# Fitting a minibinder to a DUF1425 protein

An exposed strand edge asks a binder for precisely placed backbone hydrogen bonds, while the neighbouring mix of greasy, aromatic and charged side chains needs partners of its own. That was the problem posed by this site on a DUF1425 domain-containing protein from Pasteurellaceae.

Target sequence: MIMKKFFLFATALLLASCSAQKPNLVSTQKPILNIAANLAQSIEANAGAHSAWVKNKSQQPIAFNYNLYWYDENGITQLFSTQQEKYQGALLLQPQQKAEINLTKPTAESVNYRLYLFSGNN

Starting binder, 74 residues: QRRRRTYMDDLMEIAEDEGYKFVYNPNYSFKSDEAYRRYMLQLTKELIEEFPEAGGSPEALRRLRRLYRRILFA

Every structure and effect described here came from computed predictions of the interface, and none was measured.

At the start, a short binder strand paired with target Leu33 and Ile35, the following loop lay against the target, and helix 2 reached target Tyr69, Tyr71 and Arg114. Each round made one swap in the best design so far and was judged against that design. Only improvements were carried forward.

## The loop and the ends of the helical face

Round 1, Tyr28Gln, left predicted binding essentially unchanged. In the binder's loop, tyrosine had rested against target Val26 and Asn112, whereas glutamine kept only Val26. The ring seemed dispensable in this setting.

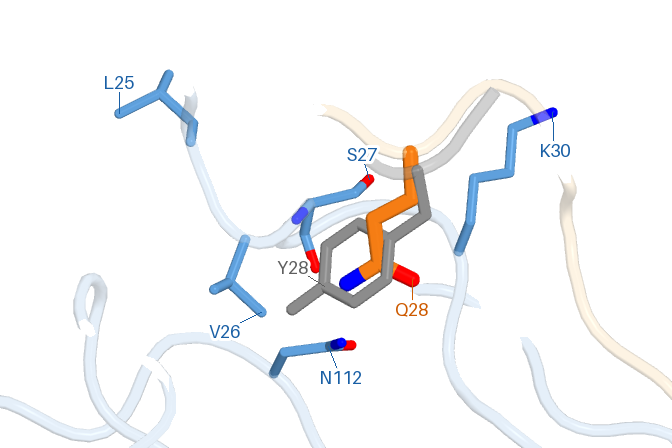
Tyr28Gln, with the old binder overlaid on the new pose, showing the old side chain in gray, the new in orange, and target Leu25, Val26, Ser27, Lys30 and Asn112 in blue. These views use one predicted model apiece and draw its polar contacts as dashes; the description keeps to bonds found in a majority of the models.

In round 2, Glu50Lys greatly reduced predicted binding. This helix 2 glutamate had formed a salt bridge with target Arg114, hydrogen-bonded to Tyr69 and leaned on Tyr69 and Tyr116. The variant could not be placed reliably, plausibly because the charge reversal turned attraction to the arginine into repulsion.

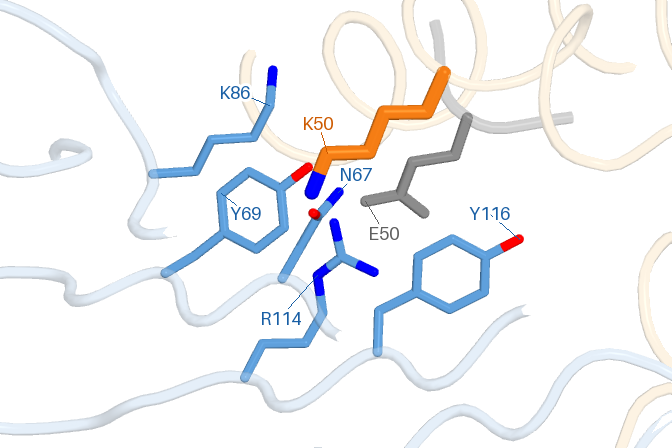
Glu50Lys overlaid on the earlier pose, near target Tyr69, Arg114 and Tyr116.

Ala35Glu reduced predicted binding in round 3. The alanine, early in helix 2, had sat against target Asn74, and the variant gave no trustworthy pose. Glutamate may have been too bulky there, or unwelcome near the target's acidic Glu73.

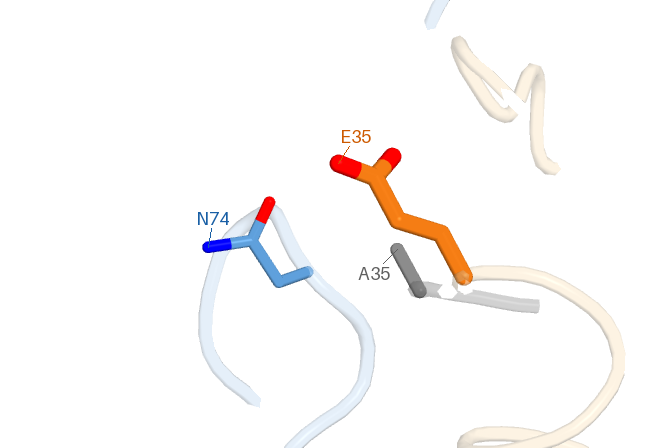
Ala35Glu beside target Asn74.

With Leu47Pro in round 4, predicted binding was sharply reduced. Leucine had only grazed target Asn34 and Arg114, yet without it the binder's placement became uncertain. Proline lacks the backbone NH that a helix needs, so it probably distorted helix 2 between binder Glu46 and Glu50.

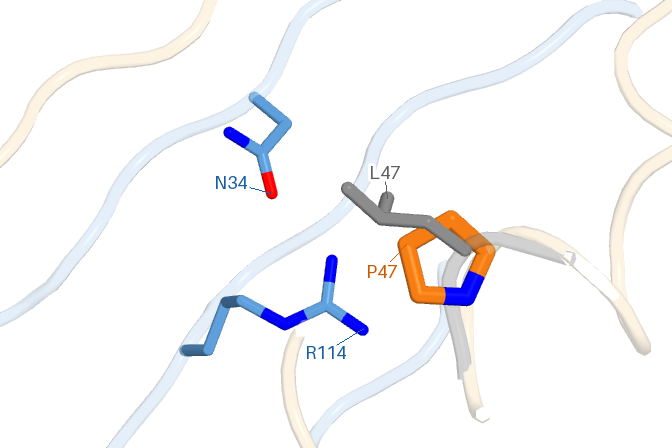
Leu47Pro overlaid on the earlier pose, with target Asn34 and Arg114.

## The paired strand and the patch around target Ile32

Round 5 tried Lys21Met, and predicted binding stayed about the same. Both residues touched target Ile35 and made a backbone hydrogen bond to it, a bond that requires no particular side chain. The pose shifted, bringing binder Tyr20 against target Asn34 and adding a backbone hydrogen bond between binder Glu50 and target Tyr116, without net benefit.

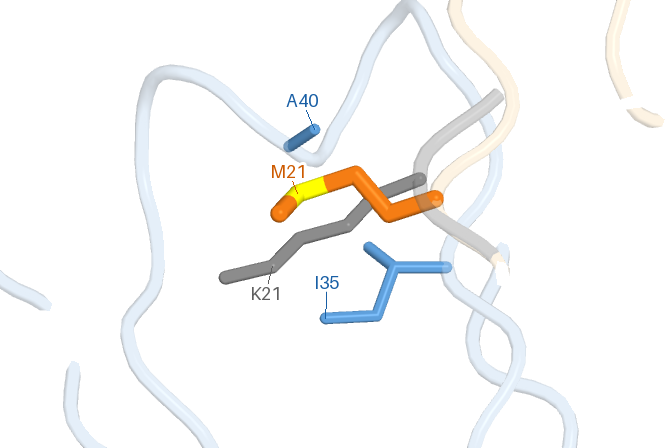
Lys21Met with target Ile35 and Ala40.

Ala35Ser, in round 6, made little difference to predicted binding. Serine preserved the contact with target Asn74, and binder Tyr28 picked up target Gln29. Read alongside round 3, this suggested that the position tolerated polarity in a small, neutral side chain.

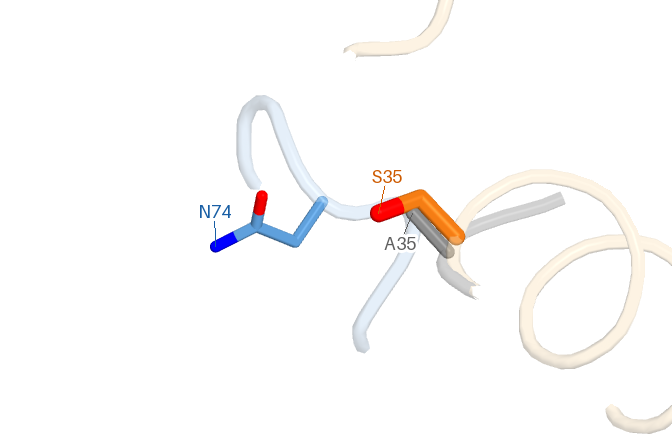
Ala35Ser beside target Asn74.

In round 7, Tyr39Phe greatly improved predicted binding and was carried forward. This helix 2 ring nestled against target Ile32, Tyr71 and Gly75 both before and after, while binder Val23 gained packing against target Leu33. The swap removed only a hydroxyl. Burying that group without a hydrogen-bond partner costs energy, so phenylalanine may have offered the same packing without the penalty.

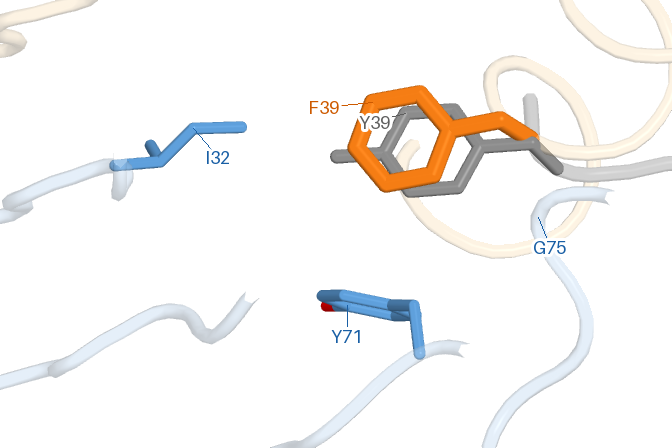
Tyr39Phe among target Ile32, Tyr71 and Gly75.

Round 8 brought Tyr24Asp, which reduced predicted binding. Just past the binder's strand, tyrosine had covered target Ile32, but aspartate found no lasting contact. A short, charged side chain was probably a poor cover for that hydrophobic surface.

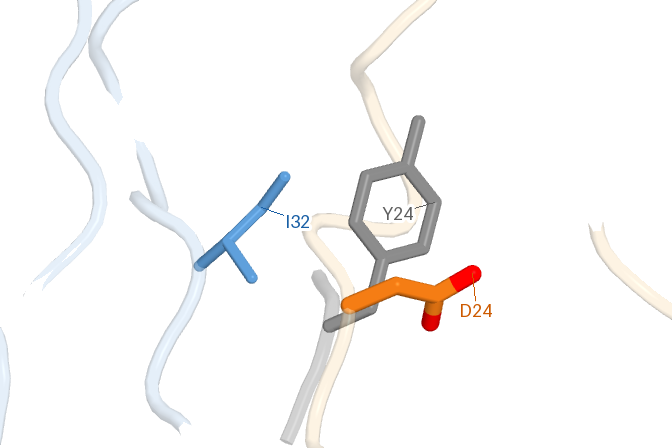
Tyr24Asp next to target Ile32.

After Asn27Gln in round 9, predicted binding was effectively unchanged. The loop asparagine had merely brushed target Thr28 and Lys30, and glutamine settled on nothing, so there was apparently little to lose.

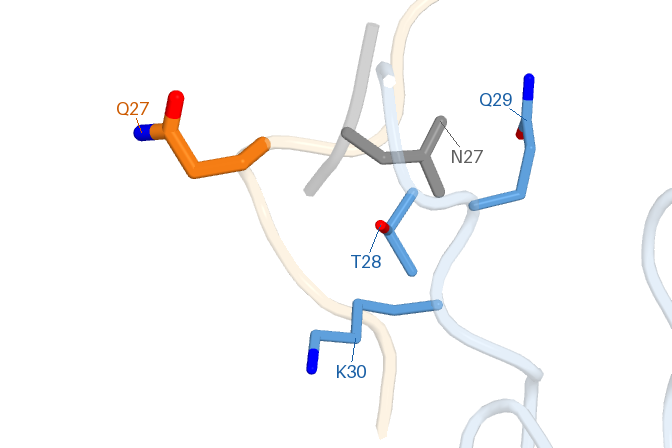
Asn27Gln near target Thr28, Gln29 and Lys30.

Leu43Ala strongly reduced predicted binding in round 10. From helix 2, leucine had pressed against target Arg114, which alanine hardly reached. Binder Phe30 gained contact with target Gly75, but binder Glu46 came close to the like charge of target Glu85. The leucine's bulk may have braced the arginine for its salt bridges.

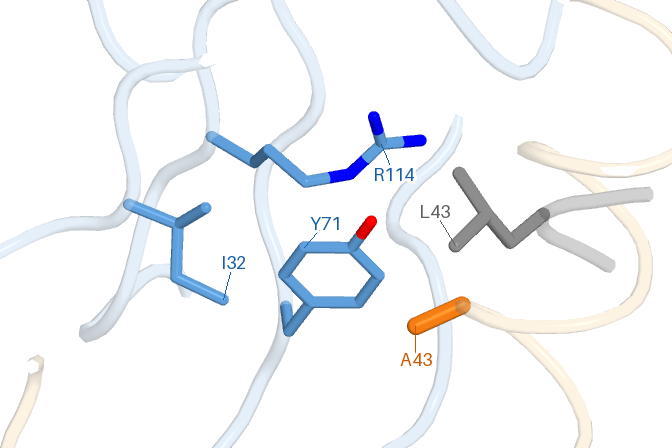
Leu43Ala with target Ile32, Tyr71 and Arg114.

## The loop beside target Gln29 and Lys30

Round 11, Asn25Asp, improved predicted binding and joined Phe39 in the best design so far. Both loop residues lay against target Lys30. Aspartate adds a negative charge with almost no change in shape, so attraction to the lysine was a reasonable explanation, although no salt bridge appeared.

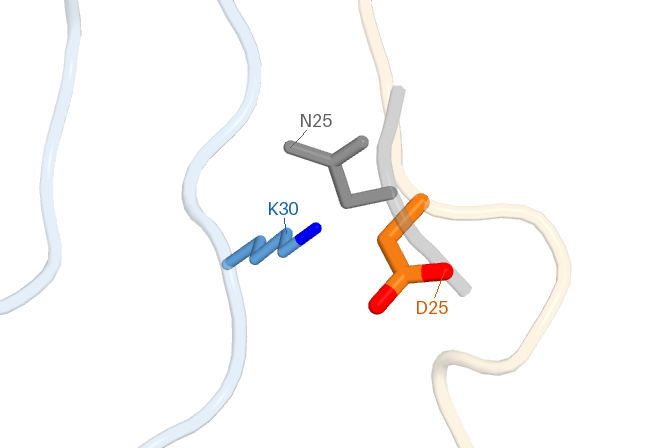
Asn25Asp beside target Lys30.

Tyr28Gln returned in round 12, where it improved predicted binding and was kept. By now the tyrosine touched target Gln29 and Asn112 and hydrogen-bonded to the latter, while glutamine retained only Gln29. Those contacts did not explain the gain. Since the same swap had been neutral before binder Phe39 and Asp25 arrived, its value seemed to depend on the surrounding design.

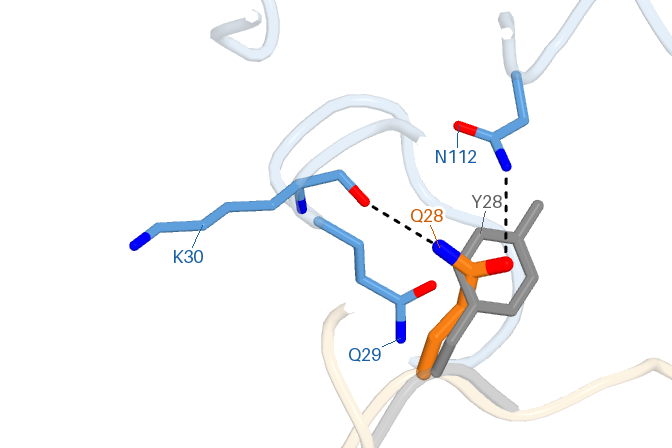
Tyr28Gln with target Gln29, Lys30 and Asn112.

## The polar side of helix 2

In round 13, Glu46Asp reduced predicted binding. Glutamate had packed against target Tyr69 and Tyr71, hydrogen-bonded to Tyr71 and Thr77, and paired with Arg114. Aspartate kept the Tyr69 contact and the salt bridge, but lost the rest and sat near the target's negative Glu85. Binder Arg38 also let go of target Ile76, and binder Lys45 of target Glu85. The position apparently needed glutamate's reach as well as its charge.

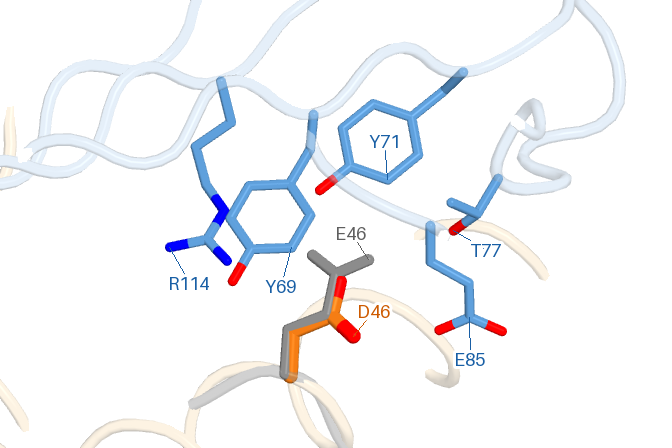
Glu46Asp among target Tyr69, Tyr71, Thr77, Glu85 and Arg114.

Gln42Asn left predicted binding about level in round 14. The shorter amide traded a hydrogen bond to target Thr77 for one to the backbone of target Gly75, seemingly an even exchange.

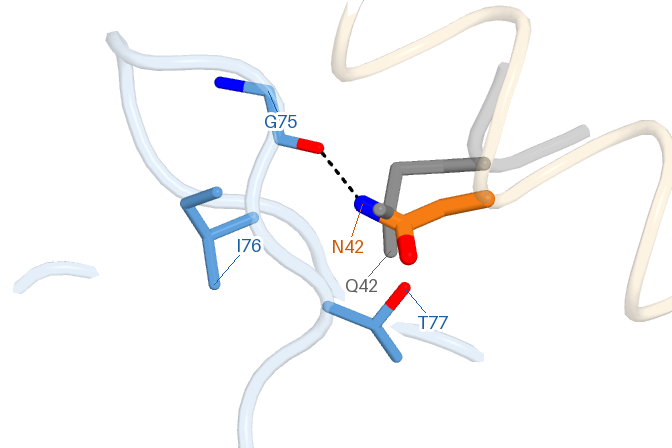
Gln42Asn near target Gly75, Ile76 and Thr77.

With Lys45Arg in round 15, predicted binding held steady. Either side chain formed a salt bridge with target Glu85, suggesting that the two positive groups were interchangeable here.

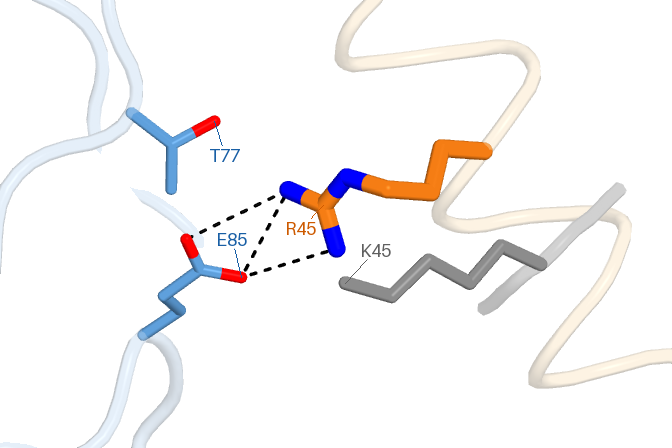
Lys45Arg with target Thr77 and Glu85.

## The middle of the strand and helix 3

Round 16 introduced Phe22Leu, and predicted binding was greatly reduced. The strand's phenylalanine had lain across target Ile32 and Asn34, whereas leucine only skimmed those residues and Leu33. Binder Glu46 also ended up near target Glu85, acid against acid. Hydrophobicity alone seemed insufficient without the ring's broad, flat surface.

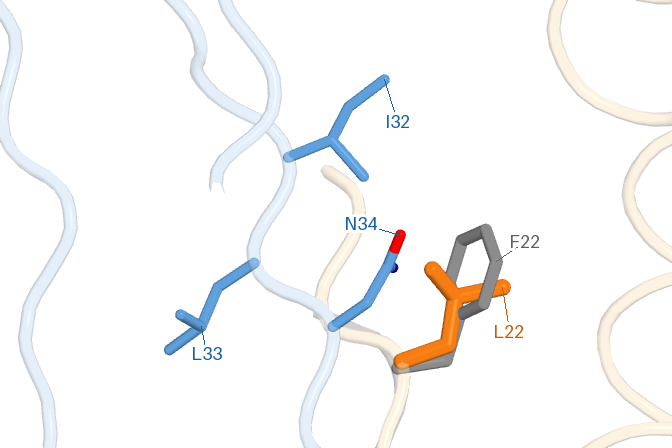
Phe22Leu beside target Ile32, Leu33 and Asn34.

Leu72Ala had no appreciable effect on predicted binding in round 17. Neither residue at this helix 3 position made a persistent contact with the target, which probably explained the tolerance.

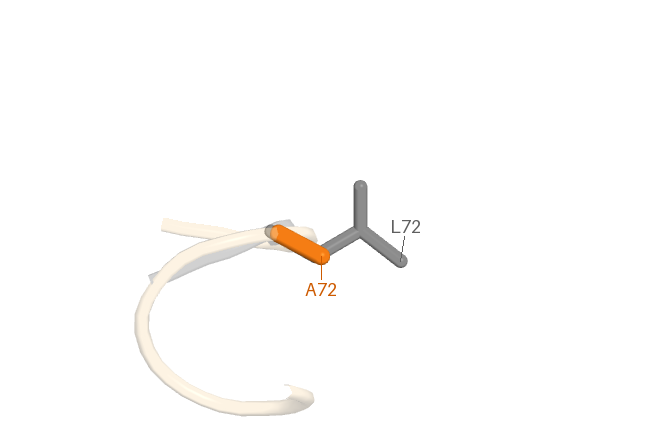
Leu72Ala, with no target residue close enough to be drawn.

## The whole interface

The best design overall came from round 12 and carried Tyr39Phe, Asn25Asp and Tyr28Gln. Its predicted binding was greatly improved over the start, and its interface was modelled with confidence.

Final binder: QRRRRTYMDDLMEIAEDEGYKFVYDPNQSFKSDEAYRRFMLQLTKELIEEFPEAGGSPEALRRLRRLYRRILFA

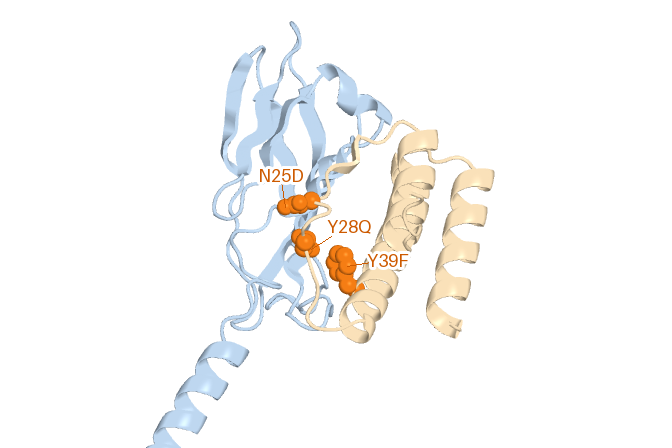
The final complex, with the target in pale blue, the binder in pale orange and the side chains that differ from the start as orange spheres.

The predictions favored a binder whose backbone at positions 21 and 23 paired with target Ile35 and Leu33, and whose Phe22, Tyr24 and Phe39 surrounded target Ile32 with aromatic rings. On helix 2, they favored a bulky Leu43 against target Arg114, with binder Glu46 and Glu50 bridging to that arginine and hydrogen-bonding to the nearby target tyrosines. In the binder's loop, they preferred aspartate at 25 and, once the other two swaps were present, glutamine at 28. Binder positions 21, 27, 42, 45 and 72 each tolerated the one alternative tried, and 35 accepted a small, neutral residue.

For predicted binding, the binder changes to avoid were losing the ring at 22 or 24, restoring the hydroxyl at 39, shortening 43 or 46, reversing the charge at 50, placing glutamate at 35, and interrupting helix 2 with proline.